# Substitutions in a minibinder against a ChsH2 OB-fold protein

The target was a ChsH2 C-terminal OB-fold domain-containing protein from unclassified Peptococcaceae.

Target sequence: MECGKKTVPLREELWTASGDQAGLIGSGCTLCGEIFFPKKKSAFCPHCQHEGLQDATLGSRGRITTFTMVHQQPAGGFYKGPVPYAYGVVQLPDGVNVETLFTGCRPDEIRTGLEARLAIEKLYEEDDGTEVLTYKFVPTV

Starting binder sequence: GQIIRFEAFRGGEKMEFIATIDENGNIELDIEKSNVKSKKKALEMLRIAYRAIFIQTKKFSKII

Predicted structure:
């Protein structure tokens, strides 16, 4: 029997669905309104200490506040893709900060202040062909 | 150790850093060769850059 290509998320409960309509999963406190990402396992709010955290679907759009460009391939062969590459922070309207890779643009097009939208893409493949997916953001350039 | 050069961007400002990473993954910023005014702020940005180095590995899932 031939099996199809298997996909798994980098980590469970990071986003609500696969595809174009995904939203990140965080936690929101029903008392103080603070929002956290990734989702917390405890029901106790880290900010106000009340037992009122619930799952929250976060927005899929935010603004790039910080990013770092890395110009060297790391020793040990962990990363074989092109250099330079970027990693940074997108702040969502809720105020929560999300560390992320970027996609859908050249690295030299990335600027702080740009809007960016959530995308779910392959990060790497396992030896058995299983694709591991992660969230990334697409800057509006 | 491997010498890492990277650029960090925040609020329209550009910062350039020189750092080394040893065999155990410890990162040391070369303050004398880096254009930084705050070692604490620079090390925070290095953390983000360091995570970018491990993005393509299973270790990233354990960091987030």
């Amino acid at each position: 029997m031939e099996c199809g290509k298997k996909t798994v998320p980098l980590r469970e409960e990071l986003w609500t669905a696969s595809g174009d309509q995904a939203g990140l999963i965080g936690s929101g406190c029903t008392l103080c309104g603070e929002i956290f990402f990734p989702k917390k396992k405890s029901a106790f709010c880290p900010h106000c200490q009340h037992e009122g955290l619930q799952d929250a679907t976060l927005g899929s759009r935010g603004r790039i506040t910080t990013f770092t460009m890395v110009h060297q391939q790391p020793a040990g062969g962990f990363y074989k893709g092109p250099v330079p590459y970027a990693y940074g922070v997108v702040q969502l309207p809720d105020g929560v900060n999300v560390e992320t890779l970027f996609t859908g643009c050249r690295p030299d097009e990335i600027r702080t202040g740009l809007e960016a939208r959530l995308a779910i893409e392959k990060l790497y493949e396992e030896d058995d062909g299983t694709e591991v997916l992660t969230y990334k953001f697409v800057p509006t350039v | 150790g491997q010498i890492i050069r990277f650029e960090a961007f925040r609020g329209g400002e550009k910062m350039e850093f020189i750092a080394t990473i040893d065999e155990n993954g410890n990162i040391e910023l070369d303050i004398e060769k880096s254009n930084v005014k705050s070692k604490k702020k620079a090390l925070e940005m290095l953390r983000i850059a360091y995570r970018a180095i491990f993005i393509q590995t299973k270790k990233f899932s354990k960091i987030i």

All structures and outcomes described here came from computational predictions of the binding interface, not from measurements.

## F60V

Predicted binding by the F60V variant trailed that of its parent, the starting design, which was retained. In the binder's C-terminal loop, F60 had packed against target L10 and Y87. The variant could not be placed confidently on the target, but a short, branched valine plausibly lacked the reach to span that hydrophobic patch.

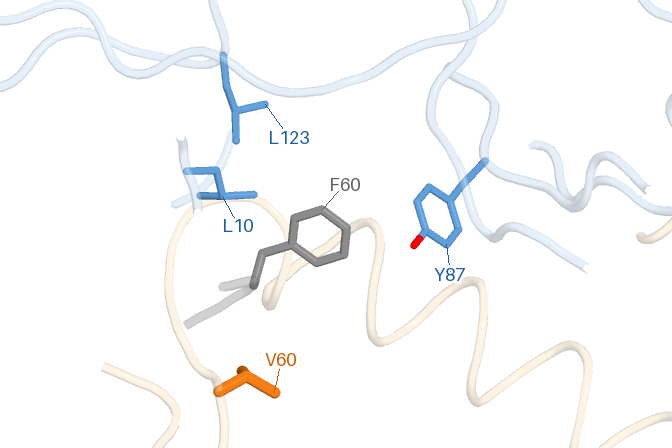
F60V laid onto the parent's pose near target L10, Y87 and L123, with the old side chain gray, the new one orange and target residues blue. Here and below, any dashes link polar atoms that lie close in one sampled model; a bond that most other predictions lack is treated as absent in the text.

## F9L

Following F9L, the modelled complex was less stable, and the substitution was dropped. F9, on the binder's first strand, had formed a backbone hydrogen bond with target F67 and packed against F67 and M69. The leucine variant's pose was uncertain. Since leucine is also hydrophobic, the site may have needed a flat aromatic face in particular.

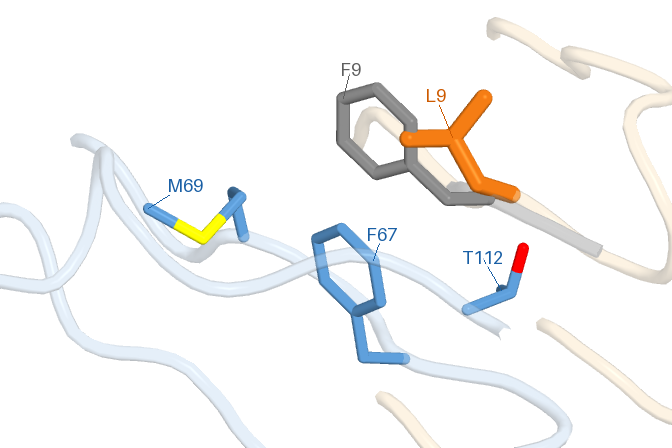
F9L beside target F67, M69 and T112.

## I48L

I48L left the predicted stability of the complex about the same, so isoleucine stayed. On the binder's helix, I48 had packed against target Y87, while leucine touched Y87, V89 and E99. The wider contact brought no clear benefit, suggesting that either aliphatic shape suited this part of the target's sheet.

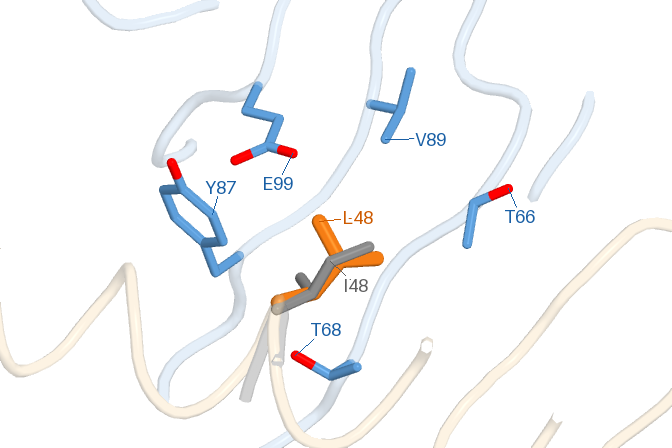
I48L among target T66, T68, Y87, V89 and E99.

## E7I

Given E7I, the variant was expected to fall short of the parent in binding and was set aside. Binder E7, on the first strand, had paired its backbone with target M69 while packing against H71 and hydrogen bonding to it. No reliable pose emerged with isoleucine. It favors strands but has no polar side-chain group to offer the histidine, which may explain the loss.

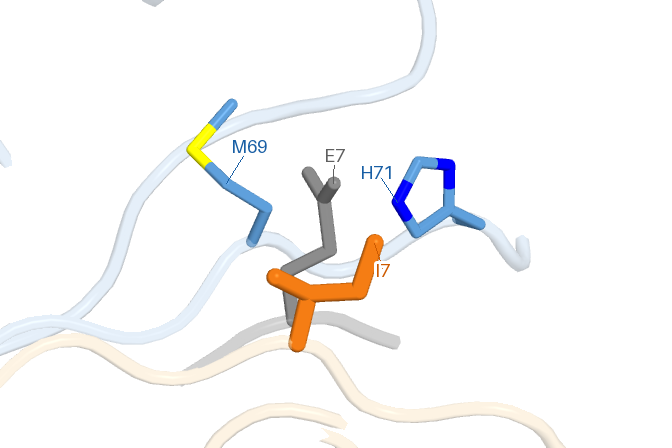
E7I next to target M69 and H71.

## A8E

Carrying A8E, the binder was greatly impaired in predicted binding, and the parent stood. Its first-strand A8 had only grazed target F67 and T68, and the variant's placement was unresolved. Light contact need not mean spare room: a longer, charged side chain may have been hard to accommodate beside the paired strands.

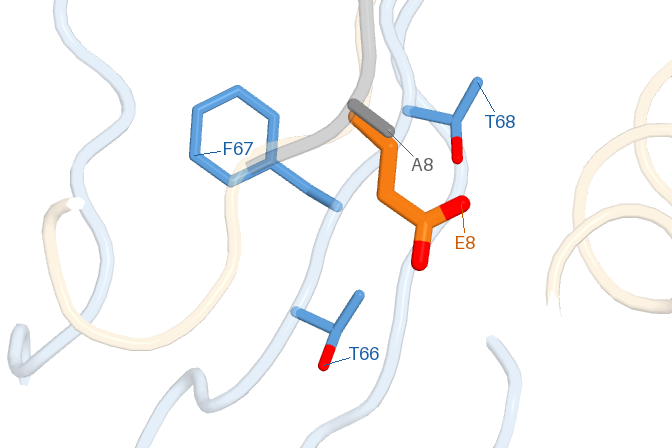
A8E alongside target T66, F67 and T68.

## R51F

Computed binding by the R51F variant was weaker than the parent's, so arginine was kept. From the binder's helix, R51 had rested against target Y87 and formed a salt bridge with E99. The variant gave no dependable pose. Phenylalanine could in principle pack against the tyrosine, but its inability to pair with the acid was a likely cost.

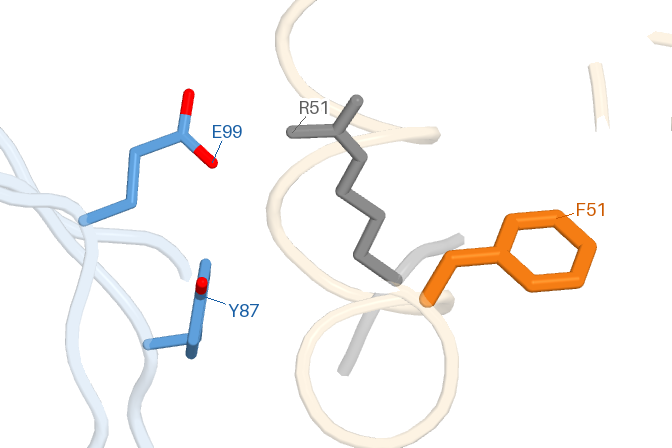
R51F near target Y87 and E99.

## F9S

After F9S, the predicted complex was less stable, and the variant was discarded. Its binding geometry was uncertain, but serine offers little surface to replace the first-strand ring that had covered target F67 and M69. Together with F9L, this suggested that the side chain mattered in addition to the backbone pairing.

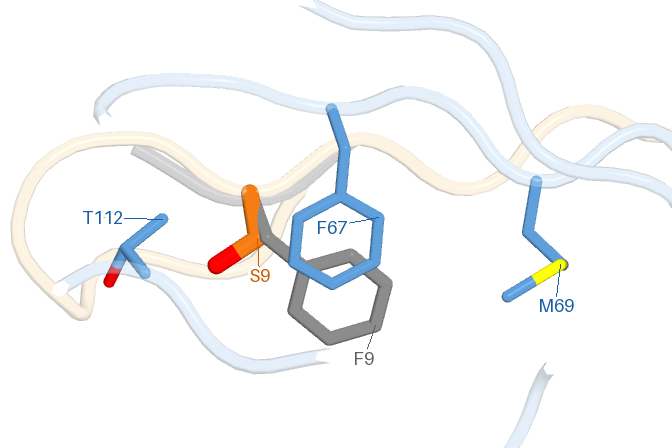
F9S with target F67, M69 and T112.

## R10L/I64L

R10L/I64L strongly stabilized the modelled complex, and this variant became the parent. On the binder's first strand, R10 had only brushed target T65, T66 and T112, whereas leucine packed against T66. At the C terminus, I64 had made a backbone hydrogen bond to target R11; L64 instead packed against target L14 and Y135.

Elsewhere, binder G11 gained a backbone hydrogen bond to target T112, and I48 gained packing against T68 and E99. Binder M45 lost contact with target T66, as did T57 with F78. Better nonpolar packing at two separate sites could explain the gain, but neither substitution was tested alone.

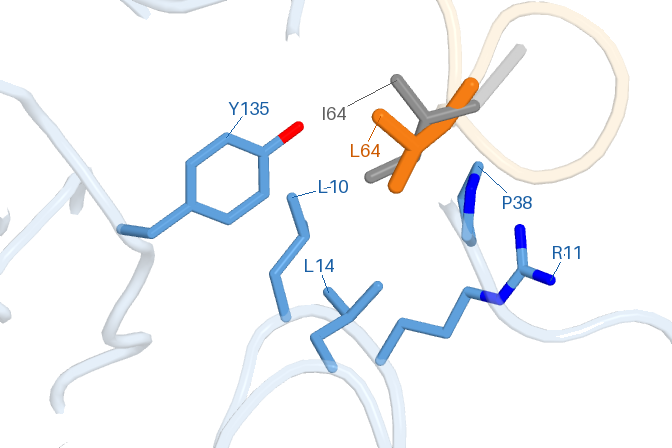
I64L amid target L10, R11, L14, P38 and Y135.

## E44N

With E44N, the variant was expected to bind far less well than the new parent and was not kept. Binder E44, on the helix, had scarcely reached target V89, and asparagine made no consistent target contact. Binder I48 lost its packing on target T68 and E99, although R51 gained packing on Y87.

The local contacts did not explain so large an effect. Asparagine is a poorer helix former than glutamate, so the cause may have lain within the binder.

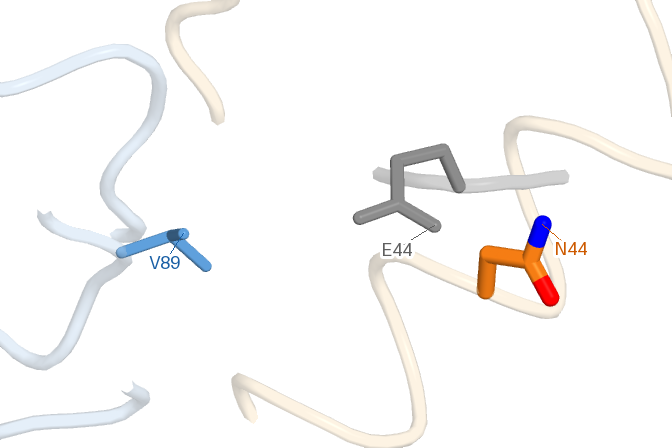
E44N near target V89.

## R47F

The binder carrying R47F was severely impaired in computed binding, leaving the parent in place. R47, one helical turn before R51, had also formed a salt bridge with target E99. The variant could not be positioned with confidence. As at position 51, exchanging a positive charge for a nonpolar ring probably left that acid less well complemented.

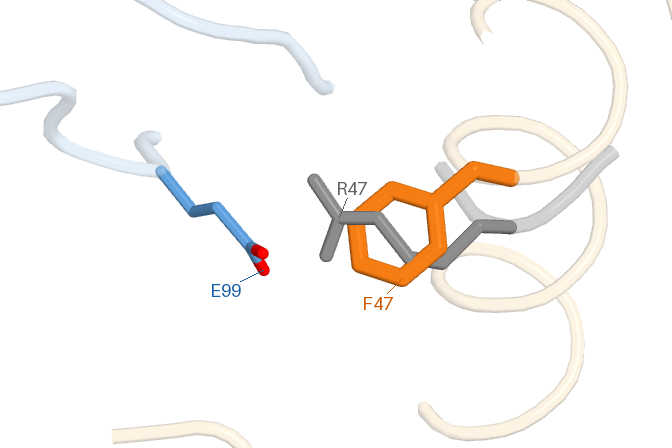
R47F beside target E99.

## L10D/Q56E

Predicted binding by the L10D/Q56E variant fell far below the parent's, and neither substitution was carried forward. On the binder's first strand, aspartate preserved the packing of L10 against target T66 and added a hydrogen bond to it. Late in the helix, binder Q56 had packed against target P74, Y79 and Y85 and shared a backbone hydrogen bond with F78. Glutamate merely grazed target L123, and binder I4 and I48 lost contact with P74 and V89, respectively.

A negative charge may have been unwelcome in the largely aromatic site around Q56, though the cost could not be divided between the substitutions.

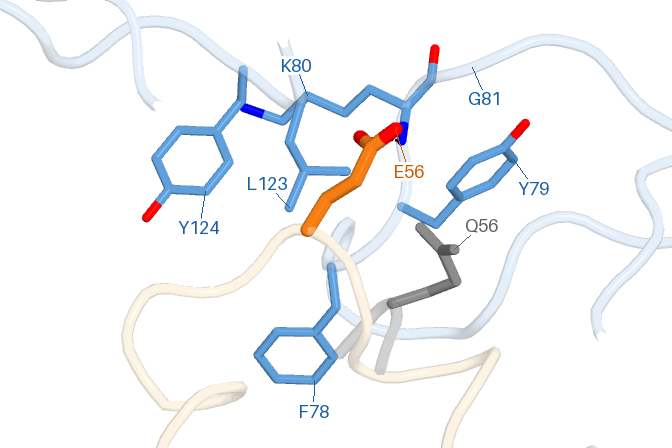
Q56E, with the parent binder laid onto the variant's pose, near target F78, Y79, K80 and L123.

## L10I/F60Y

Following L10I/F60Y, the modelled complex was much less stable, so the parent was retained. Isoleucine on the binder's first strand still packed against target T66. In the C-terminal loop, F60 had contacted target L10, F78 and L123; tyrosine kept only L10 of these and hydrogen bonded to Y87. Binder I48 also lost packing against target T68 and V89.

The hydroxyl may have drawn the ring out of its hydrophobic seat, but a contribution from L10I could not be excluded.

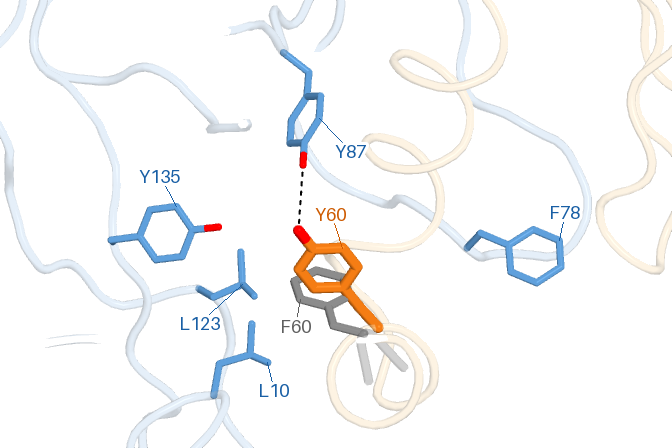
F60Y among target L10, F78, Y87, L123 and Y135.

## A8L

A8L sharply destabilized the predicted complex and was dropped. Like alanine, leucine at this first-strand position touched target F67 and T68 only lightly, now brushing T66 too. Binder I4 lost its packing against target Q72 and P74, and G11 its hydrogen bond to T112, although some contacts formed elsewhere. Since both glutamate and leucine fared badly, bulk was the likelier problem, perhaps because it shifted the strand.

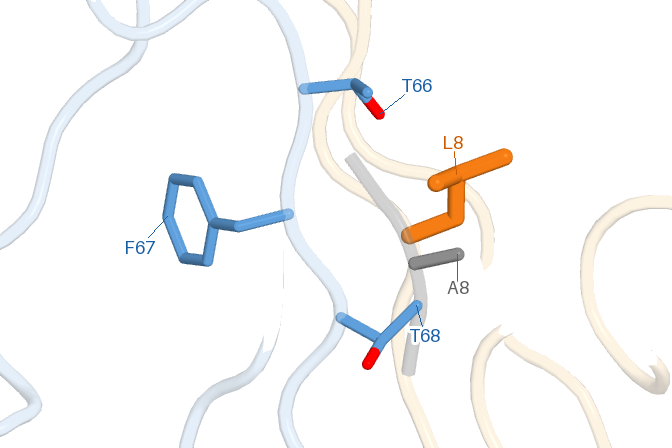
A8L alongside target T66, F67 and T68.

## R51Y/T57Q

Given R51Y/T57Q, the variant was expected to fall well short of the parent in binding, and it went no further. On the binder's helix, R51 had packed against target E99 and formed a salt bridge with it, while T57 had just skimmed G76 and G77. The variant had no trustworthy pose. Losing the charge at position 51 was a plausible cause, consistent with R51F, but the effect of the longer glutamine remained unknown.

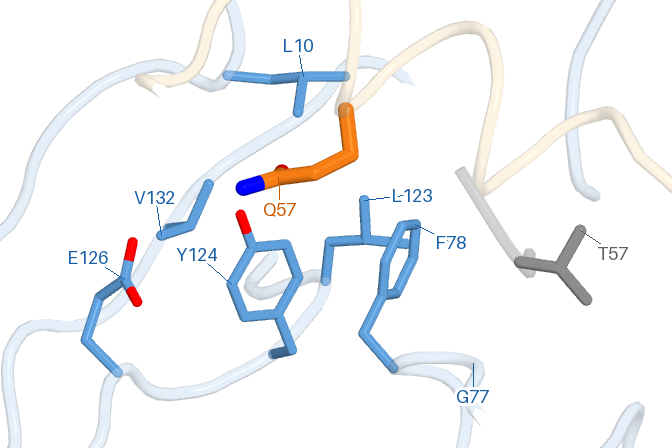
T57Q laid onto the parent's pose near target G77, F78, L123 and E126.

## F9Y

Carrying F9Y, the binder was improved in predicted binding and became the parent. Tyrosine preserved the first-strand backbone hydrogen bond and packing that F9 had made with target F67. Elsewhere, binder R51 gained packing against target Y87, while I48 lost contact with T68.

Unlike leucine and serine, tyrosine kept the ring, supporting an aromatic preference here. No target partner appeared for its hydroxyl, so the local contacts left its advantage over phenylalanine unexplained.

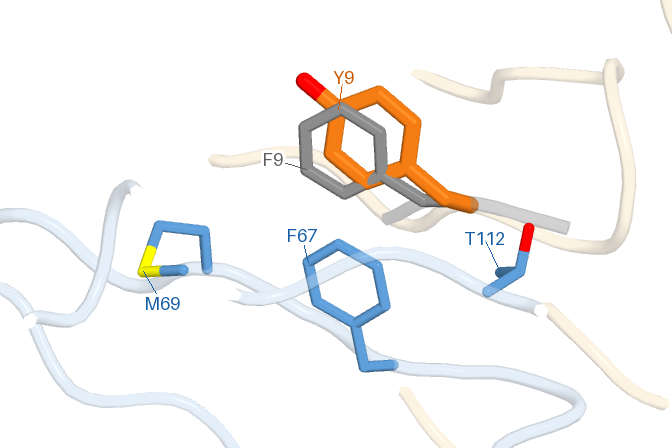
F9Y beside target F67, M69 and T112.

## Q56K

Computed binding by the Q56K variant lagged far behind the parent's, and glutamine was retained. Binder Q56 had seated the end of the helix against target P74, F78, Y79 and Y85, whereas the lysine variant's pose was unresolved. This single substitution showed that the position was sensitive on its own. Together with L10D/Q56E, it suggested that a neutral amide suited the site better than either charge.

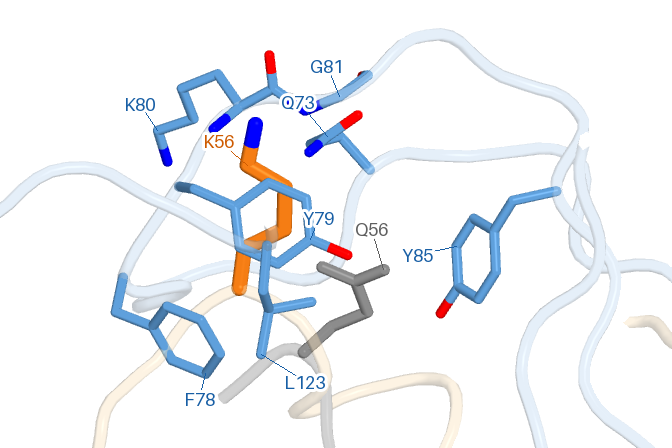
Q56K laid onto the parent's pose near target F78, Y79, K80 and Y85.

## I48T/A49K

After I48T/A49K, the predicted complex was far less stable, and the parent stood. On the binder's helix, I48 had packed across target Y87, G88, V89 and E99, with A49 lightly touching T68. No confident placement was found for the variant. Threonine may have supplied too little nonpolar surface, or lysine may have been too large and charged to lie against the sheet; the pair could not distinguish these possibilities.

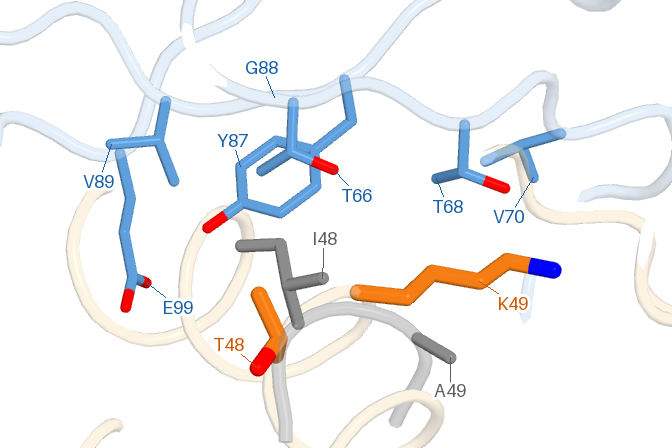
I48T/A49K facing target T68, V70, Y87, V89 and E99.

## I48N/Q56Y

I48N/Q56Y greatly destabilized the modelled complex and was not adopted. It altered two well-packed positions on the binder's helix: I48 over target Y87 and V89, and Q56 beside P74, Y79 and Y85. The resulting pose was uncertain. Asparagine may have been too polar for a site that had accepted leucine, and tyrosine too bulky for the glutamine's niche, but neither was tested alone.

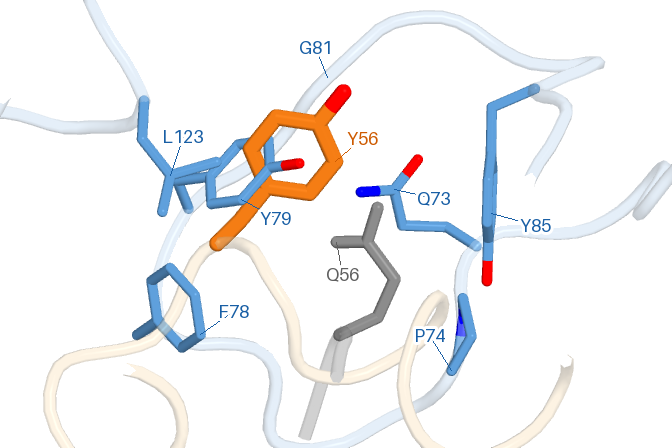
Q56Y laid onto the parent's pose near target P74, F78, Y79 and Y85.

## F6A

With F6A, the variant was expected to surpass the parent in binding, and the substitution was kept. On the binder's first strand, F6 had packed against target T68 and V70, while alanine touched only V70. On either side, binder R5 gained backbone hydrogen bonds with target H71 and Q72, and E7 gained packing against M69. Removing the ring may have let the strands pair more closely, outweighing the lost contact.

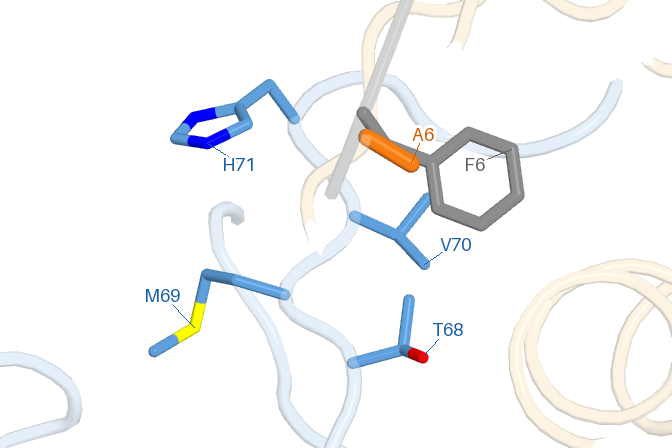
F6A next to target T68, M69, V70 and H71.

## The resulting design

The best design carried F6A/F9Y/R10L/I64L. It had a confidently modelled interface and was predicted to bind far better than the starting design.

Final binder sequence: GQIIRAEAYLGGEKMEFIATIDENGNIELDIEKSNVKSKKKALEMLRIAYRAIFIQTKKFSKIL

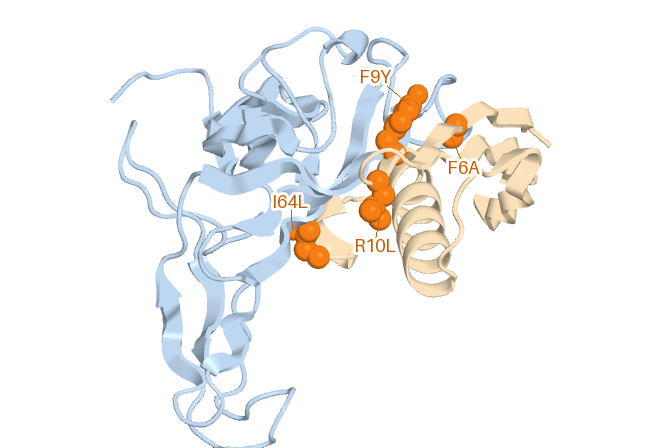
The whole final complex, with the target pale blue, the binder pale orange and side chains that differ from the start as orange spheres.

## What the predictions favored

The predictions favored a binder strand paired with target F67, M69 and H71 through the backbones of binder residues 9, 7 and 5. Along that strand, they preferred alanine at 6 and 8, glutamate at 7 beside target H71, and an aromatic ring at 9 against target F67, with tyrosine best among those tried. Leucines at binder positions 10 and 64 were favored as a pair, although L64's packing did not persist in the final model, where it made a backbone hydrogen bond to target R11.

On the binder's helix, the models favored arginines at 47 and 51 for target E99, isoleucine or leucine at 48 over target Y87 and V89, and glutamine at 56 among target P74, Y79 and Y85. Beyond the helix, phenylalanine remained the preferred residue at 60, on the hydrophobic patch around target L10 and L123.

The predictions argued against bulk at binder positions 6 and 8, loss of the ring at 9 or 60, and replacement of either helix arginine with an aromatic residue. They also disfavored asparagine at 44, a charge at 56 and, on the weaker evidence of double substitutions, polar residues at 48.